A nanobody against a bacterial DUF1902 domain-containing protein

The starting design is a 122-residue nanobody that lies across the strands and helices of its target, a bacterial DUF1902 domain-containing protein. All structures and binding effects here are computed, not measured, and may be mistaken.

Target: MAYTVQATWDEEAKVWVAESEDVPGLATEAESPEALLNKLRVLVPELLELNGCLPSNEKSVEVVIRYQREERATVPLAA

Starting nanobody: QVQLVESGGGLVQPGGSLRLSCAASGFNFSKSDMTWVRQAPGKGPEWIADIGRLGIKYRDDSTKGRFTISRDNAKNTLYLQMTSLKPEDTALYYCTALVDLDGLGEDLRKYRGPGTQVTVSS

The predicted pose of the binder on its target:
């Protein structure tokens, strides 16, 4: 069973903002994908347990993190 | 030393209001995810609400919007405003913090306070 987490880059705060429809209560931020994954290893099982959503007879869950970042740039044209 | 100390609990009549506080010290409060949890006698812990460093809030729908989490980073304090209290809200309320001990996200530790008792009874 896979739990999807959407991570959106906040340019002003310089963090990835994570939320999920699959993990109730998930609202966290991290400076990098690695830092975010470390947080999710703690937060996902706790939130699933506290909300009574732990899958029965499972020893682990798969988390899929989708990262979204939009960059806008002006590229000069050669004369 | 990481320290979390809750206050503001007590005995209140049904329909009443309370504001719980969680005073934090010994870590970077402004960068820590904070959570309120309650535990009634003989029951498992129940998540109520959390708040991230950007102030993004999530709360359990079972409170029907009666409870509001907030934080004051200048005072290193987390709050839970409770209104329209019911006997079912009787529980030990405690805060938790997810602390980044190394500043790199590699050594994350979860801490909780001793809690403050809320009792709703006529």

Numbering is sequential along each chain, not by an antibody scheme. CDR2 covers the target's strands and neighbouring loops, while Asp33 in CDR1 reaches target Thr28 and Lys39. CDR3 rests on the helical surface from target Asn38 to Glu46, and framework Pro45 and Trp47 meet target Leu50. Each trial mutates the best design so far, the baseline.

With L108D applied, binding is presumably reduced. Leu108 in CDR3 lies against target Asn38 and Lys39, and the aspartate variant has no reliable pose. An acid might seem suited to a lysine, but nonpolar packing probably matters more here.

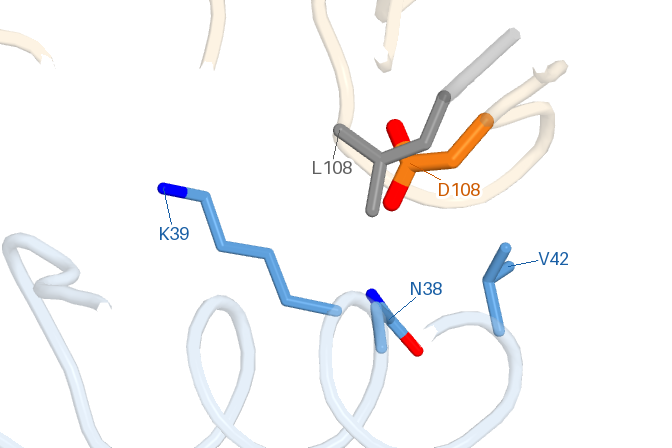
L108D beside target Asn38, Lys39 and Val42, with the old side chain gray, the new one orange and target residues blue. The close-ups each come from a single predicted structure, whose polar contacts are dashed; the text goes by what most predictions agree on, which may be fewer bonds.

After D33S, the predicted affinity is lower. The binder's Asp33 hydrogen-bonds to target Thr28 and forms a salt bridge with target Lys39. Serine gives no dependable pose, and is perhaps too short, as well as uncharged, to serve both partners.

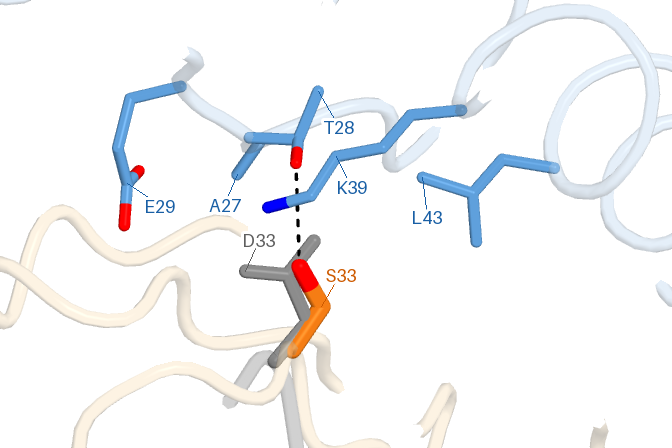
D33S beside target Thr28, Glu29 and Lys39.

Judged against the baseline, D33Q confers diminished binding in the model. Glutamine would relieve the charge repulsion between the binder's Asp33 and target Glu29, yet the complex cannot be placed with confidence. With both shorter and longer neutral replacements faring worse, the site appears to prefer a compact acid.

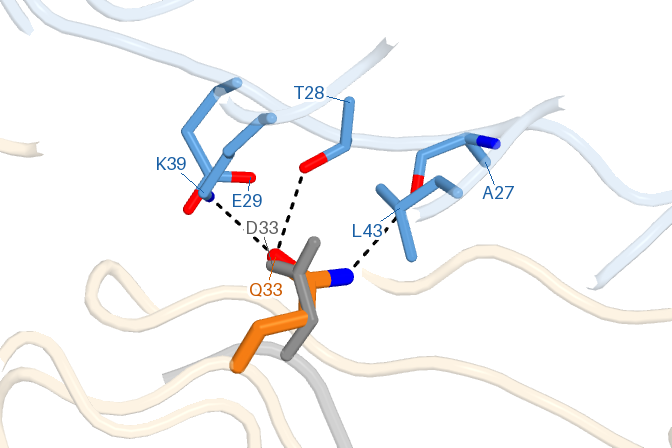
D33Q near target Thr28, Glu29 and Lys39.

The Y58F mutation seems to do little to predicted binding. Tyr58 in CDR2 touches target Pro24 and Gly25, and phenylalanine keeps only the glycine contact. The hydroxyl looks dispensable, but the starting design remains the baseline.

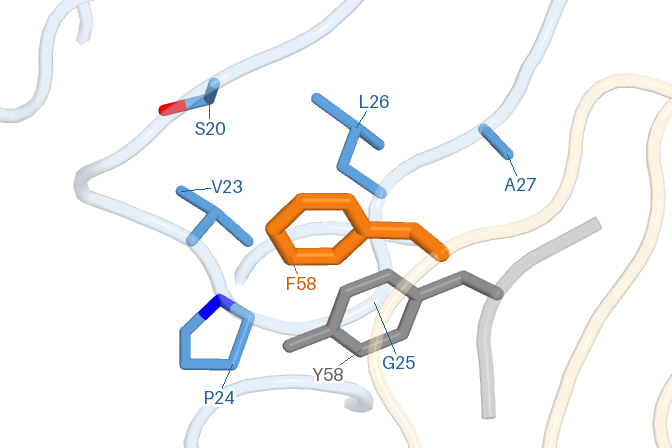
Y58F at the target loop containing Pro24 and Gly25.

Let's talk about G52Y. It is predicted to help binding. Gly52 in CDR2 only grazes target Ala27 and Glu29, whereas tyrosine covers both and the intervening Thr28, probably filling empty space. Elsewhere, binder Trp47 gains a hydrogen bond to target Asn51 and binder Lys57 settles against target Gly25 and Ala27, although binder Arg53 loses its salt bridge to target Glu31. G52Y is carried forward.

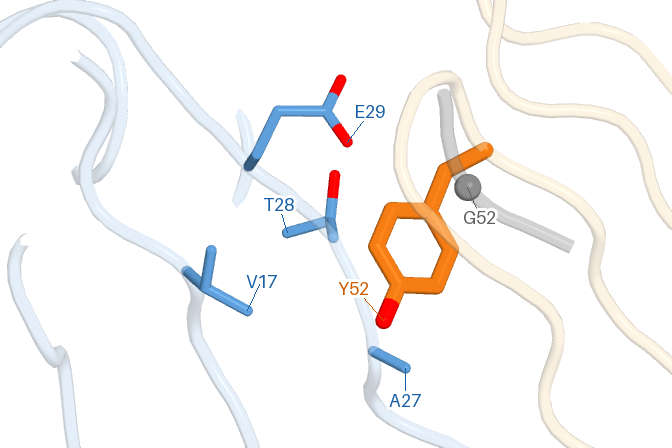
G52Y over target Ala27, Thr28 and Glu29.

With G55Q added, binding is expected to weaken. Gly55 in CDR2 has no persistent target contact, and the variant yields no trustworthy pose, so contacts cannot explain the loss. This version of the loop may need glycine's flexibility or small size.

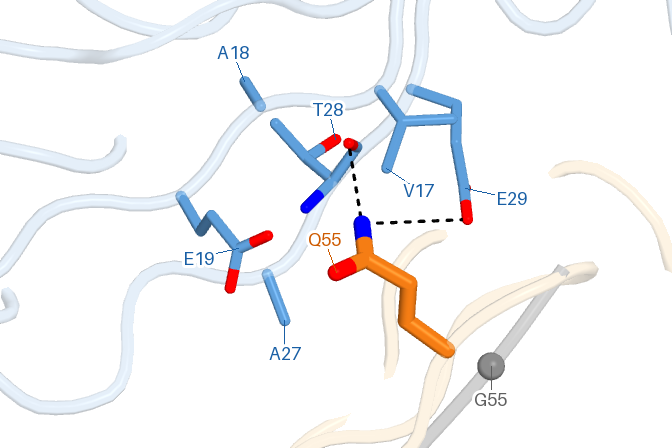
G55Q near target Val17, Ala18 and Glu29.

After D33N+G103D+G105D, the computed affinity is lower. Binder Asn33 keeps the hydrogen bond to target Thr28 and adds one to the backbone of target Ala27, but loses the salt bridge to target Lys39. In CDR3, Asp103 finds no steady partner, while Asp105 touches target Ala35 and retains its backbone bond to target Asn38. Either the lost charge pair or the replaced glycines could be responsible.

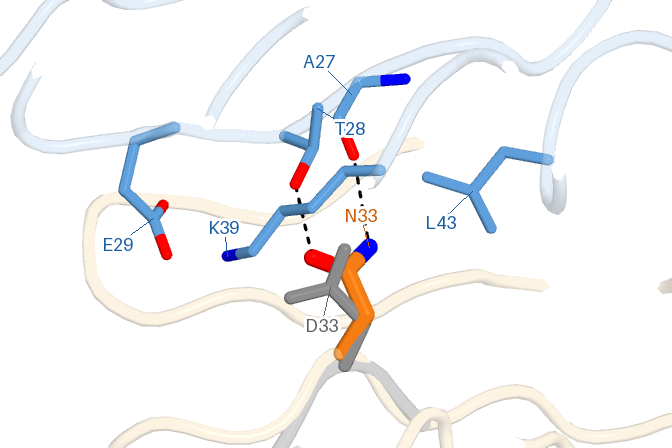
D33N beside target Ala27, Thr28 and Lys39.

Compared with the baseline, R53A gives poorer predicted binding. Binder Arg53 holds target Glu29 through a backbone hydrogen bond, which alanine could in principle also make. No reliable pose emerges, and the contacts leave the reason open.

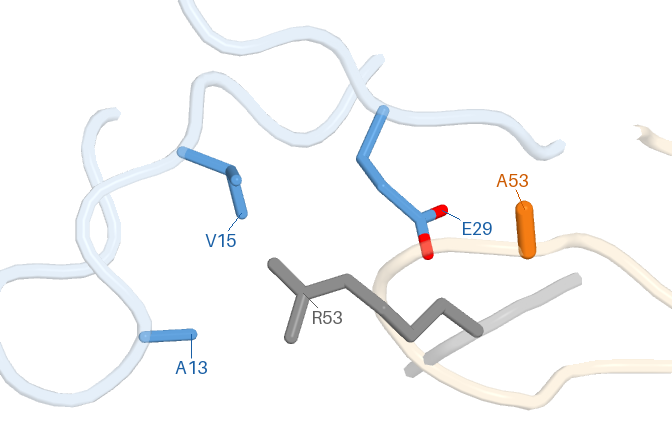
R53A near target Ala13, Val15 and Glu29.

The R59K mutation appears to leave modelled binding about the same. Binder Arg59 hydrogen-bonds to target Asn51, while lysine makes no lasting contact, so that bond probably contributes little. Arginine stays.

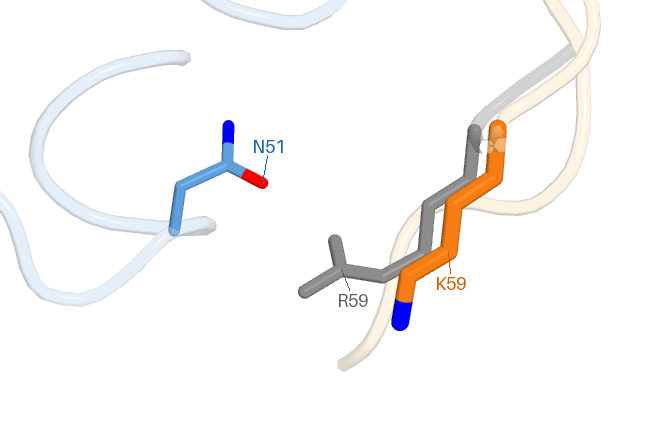
R59K with target Asn51.

Consider D50Y+Y52M+E106A. It is predicted to hurt binding. Binder Tyr50 reaches target Ala27, Thr28 and Leu43, where aspartate made only glancing contact. Binder Met52 covers the same residues as tyrosine did, and position 106 still just brushes target Asn38. Binder Arg53 gains a salt bridge to target Glu29, while Trp47 loses its bond to target Asn51. The added packing does not pay off, though no single mutation can be blamed.

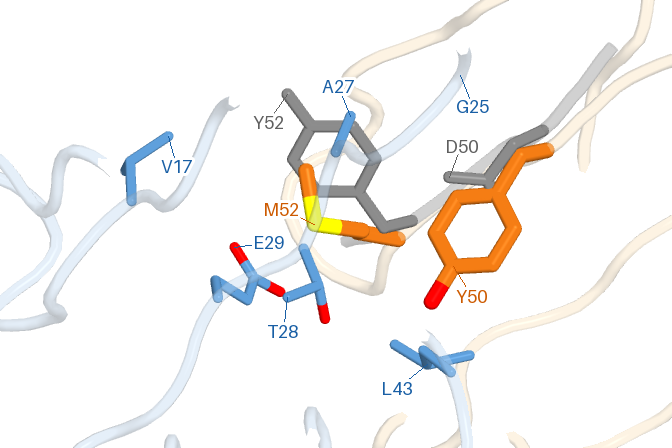
D50Y and Y52M against target Ala27, Thr28, Glu29 and Leu43.

With Y52F applied, binding is presumably weaker. Both rings lie on target Ala27, Thr28 and Glu29, so the contacts do not distinguish them. A hydroxyl may simply suit this partly polar surface. The baseline still carries G52Y alone.

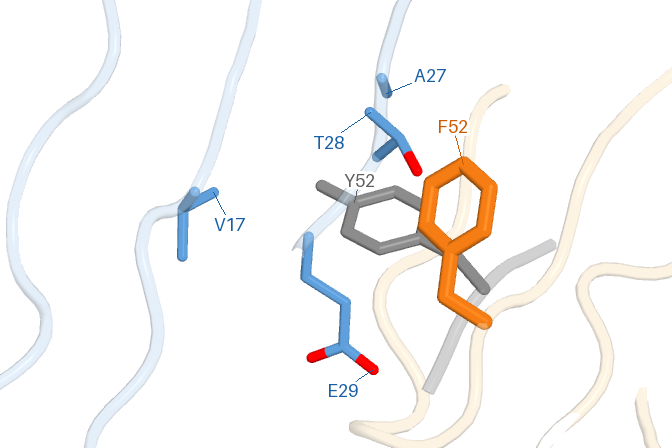
Y52F over target Ala27, Thr28 and Glu29.

After D50N+Y52T+R53P, the predicted affinity is higher. Binder Asn50 now hydrogen-bonds to the backbone of target Gly25, which aspartate hardly reached. Binder Thr52 retains tyrosine's packing partners and adds a hydrogen bond to target Glu29, and Pro53 leans on that glutamate in place of arginine's backbone bond. Binder Asp33 is no longer close to the same acid, while Trp47 loses its bond to target Asn51 and Lys57 leaves target Gly25. Better polar pairing and a stiffer loop are plausible causes, but the credit belongs to the set, which becomes the baseline.

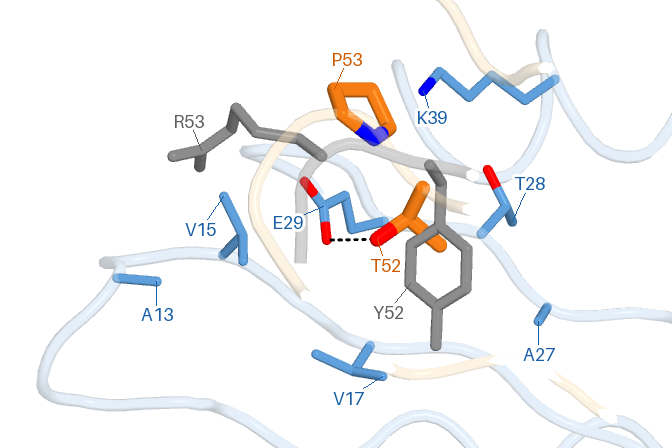
Y52T and R53P near target Ala27, Thr28 and Glu29.

Judged against this baseline, L98Q confers greatly diminished binding in the model. Leu98 in CDR3 nestles against target Lys39, Val42 and Leu43, and glutamine leaves no credible pose. A flexible amide is probably a poor cover for this largely nonpolar patch.

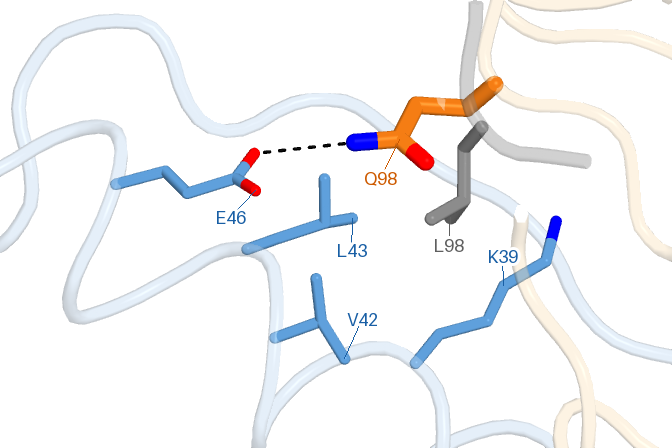
L98Q facing target Lys39, Val42 and Leu43.

The G55Q mutation, now made in the altered CDR2, seems to help predicted binding greatly. Where glycine had no steady contact, glutamine lies on target Val17 and Ala27 and hydrogen-bonds to target Glu29 and the backbones of target Ala18 and Thr28. Binder Lys57 gains a salt bridge to target Glu19, and Trp47 recovers its bond to target Asn51. In exchange, binder Thr52 and Pro53 give up some packing, and Asp33 again sits near target Glu29. The same mutation was unfavorable earlier, so the changes at binder positions 50, 52 and 53 probably let its amide reach the strands. It joins the baseline.

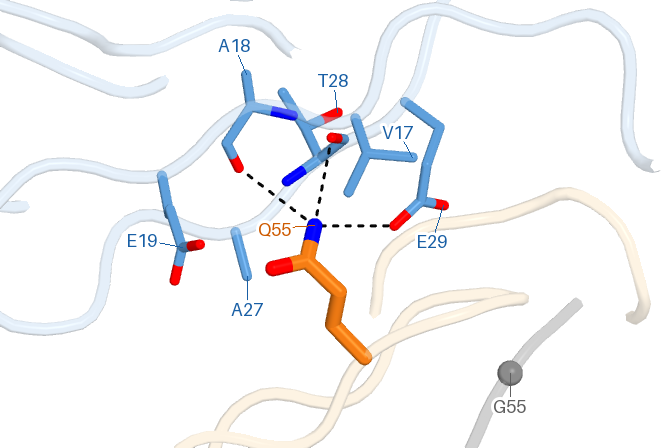
G55Q among target Val17, Ala18, Thr28 and Glu29, with the old binder laid onto the new pose.

With K110R applied, binding is presumably maintained. Either CDR3 side chain forms a salt bridge with target Glu46. Arginine loses the packing against that residue, and binder Leu98 slips off target Lys39 and Val42, at no evident cost. Lysine is kept.

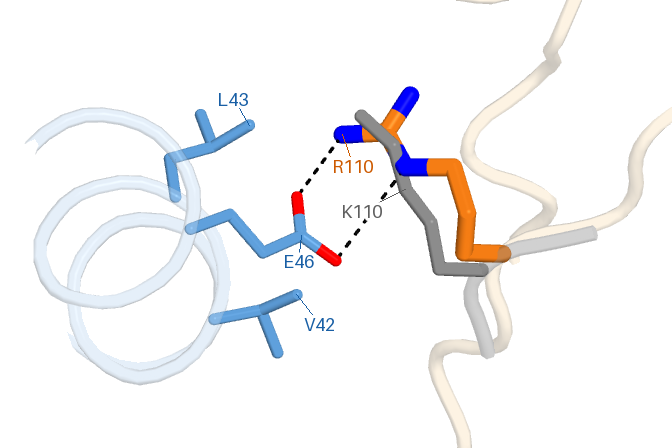
K110R beside target Val42, Leu43 and Glu46.

Take L98H next. The computed affinity is about the same. Histidine keeps target Leu43 from leucine's partners and hydrogen-bonds to target Glu46. Binder Asp33 loses its salt bridge as binder Asp100 comes against target Lys39, and the backbone bond to target Asn38 passes from binder Gly105 to Leu104. Binder Leu108 leaves that asparagine, while binder Leu54 picks up target Asp10. These exchanges apparently balance, and leucine stays. Histidine's ring may pack better than glutamine, but the two were tested on different baselines.

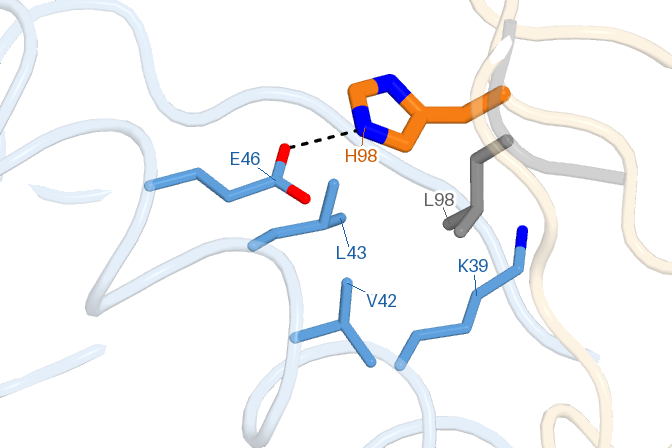
L98H facing target Lys39, Leu43 and Glu46.

After P53R, the predicted affinity is essentially unchanged. Binder Pro53 now scarcely meets target Glu29, and arginine restores the backbone hydrogen bond without clear benefit. Proline is retained, though it seems unnecessary once binder Gln55 is in place.

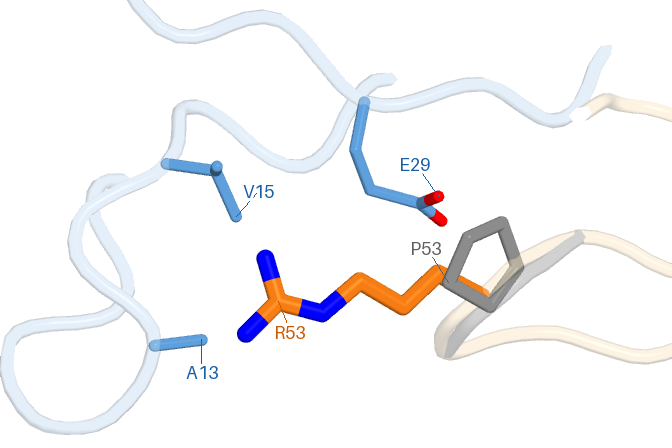
P53R near target Ala13, Val15 and Glu29.

Judged against the baseline, L108F confers no real change in modelled binding. Phenylalanine rests on target Asn38 and Lys39 just as leucine does, suggesting that either hydrophobic side chain will serve. Leucine remains.

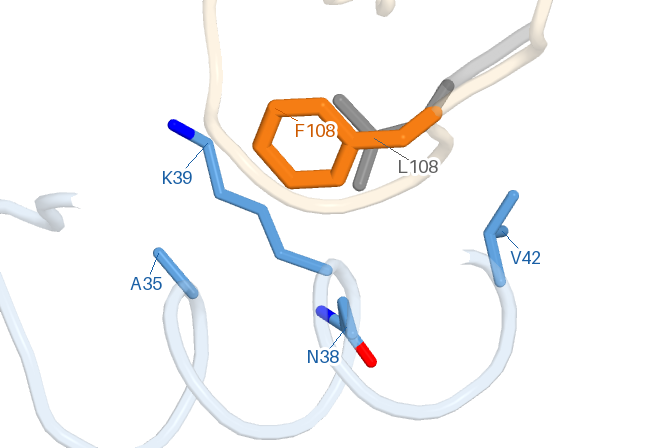
L108F beside target Ala35, Asn38 and Lys39.

The best design is the start with D50N+G52T+R53P+G55Q. It is predicted to bind far better than the start, and its interface is modelled with confidence.

Final nanobody: QVQLVESGGGLVQPGGSLRLSCAASGFNFSKSDMTWVRQAPGKGPEWIANITPLQIKYRDDSTKGRFTISRDNAKNTLYLQMTSLKPEDTALYYCTALVDLDGLGEDLRKYRGPGTQVTVSS

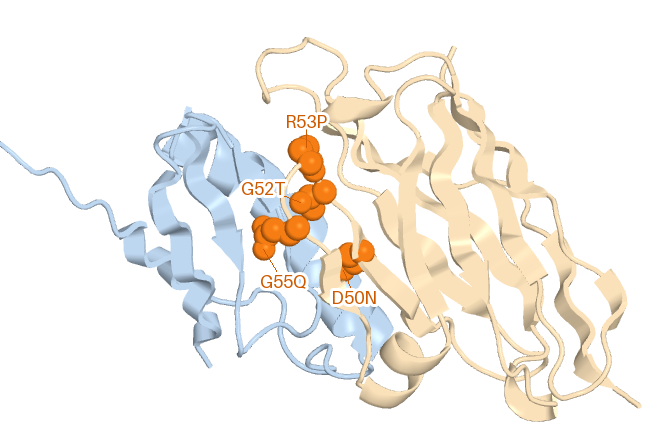
The final complex, with the target pale blue, the binder pale orange and side chains that differ from the start as orange spheres.

The predictions favor a CDR2 that offers neutral hydrogen-bonding groups to the target's strands and adjoining loop. Binder Gln55 gives the largest gain, but only after the loop has been remodelled with Asn50 and Thr52. Position 53 then accepts proline or arginine, although alanine fares badly in the earlier loop, where position 52 also prefers tyrosine to glycine or phenylalanine.

Elsewhere, they favor aspartate at binder position 33, between target Thr28 and Lys39, over serine or glutamine. Against the helical surface, the binder does well with leucine or histidine at 98, leucine or phenylalanine at 108, and lysine or arginine at 110 opposite target Glu46, while framework Trp47 covers target Leu47 and Leu50. They argue against aspartate at 108 and, most strongly, glutamine at 98.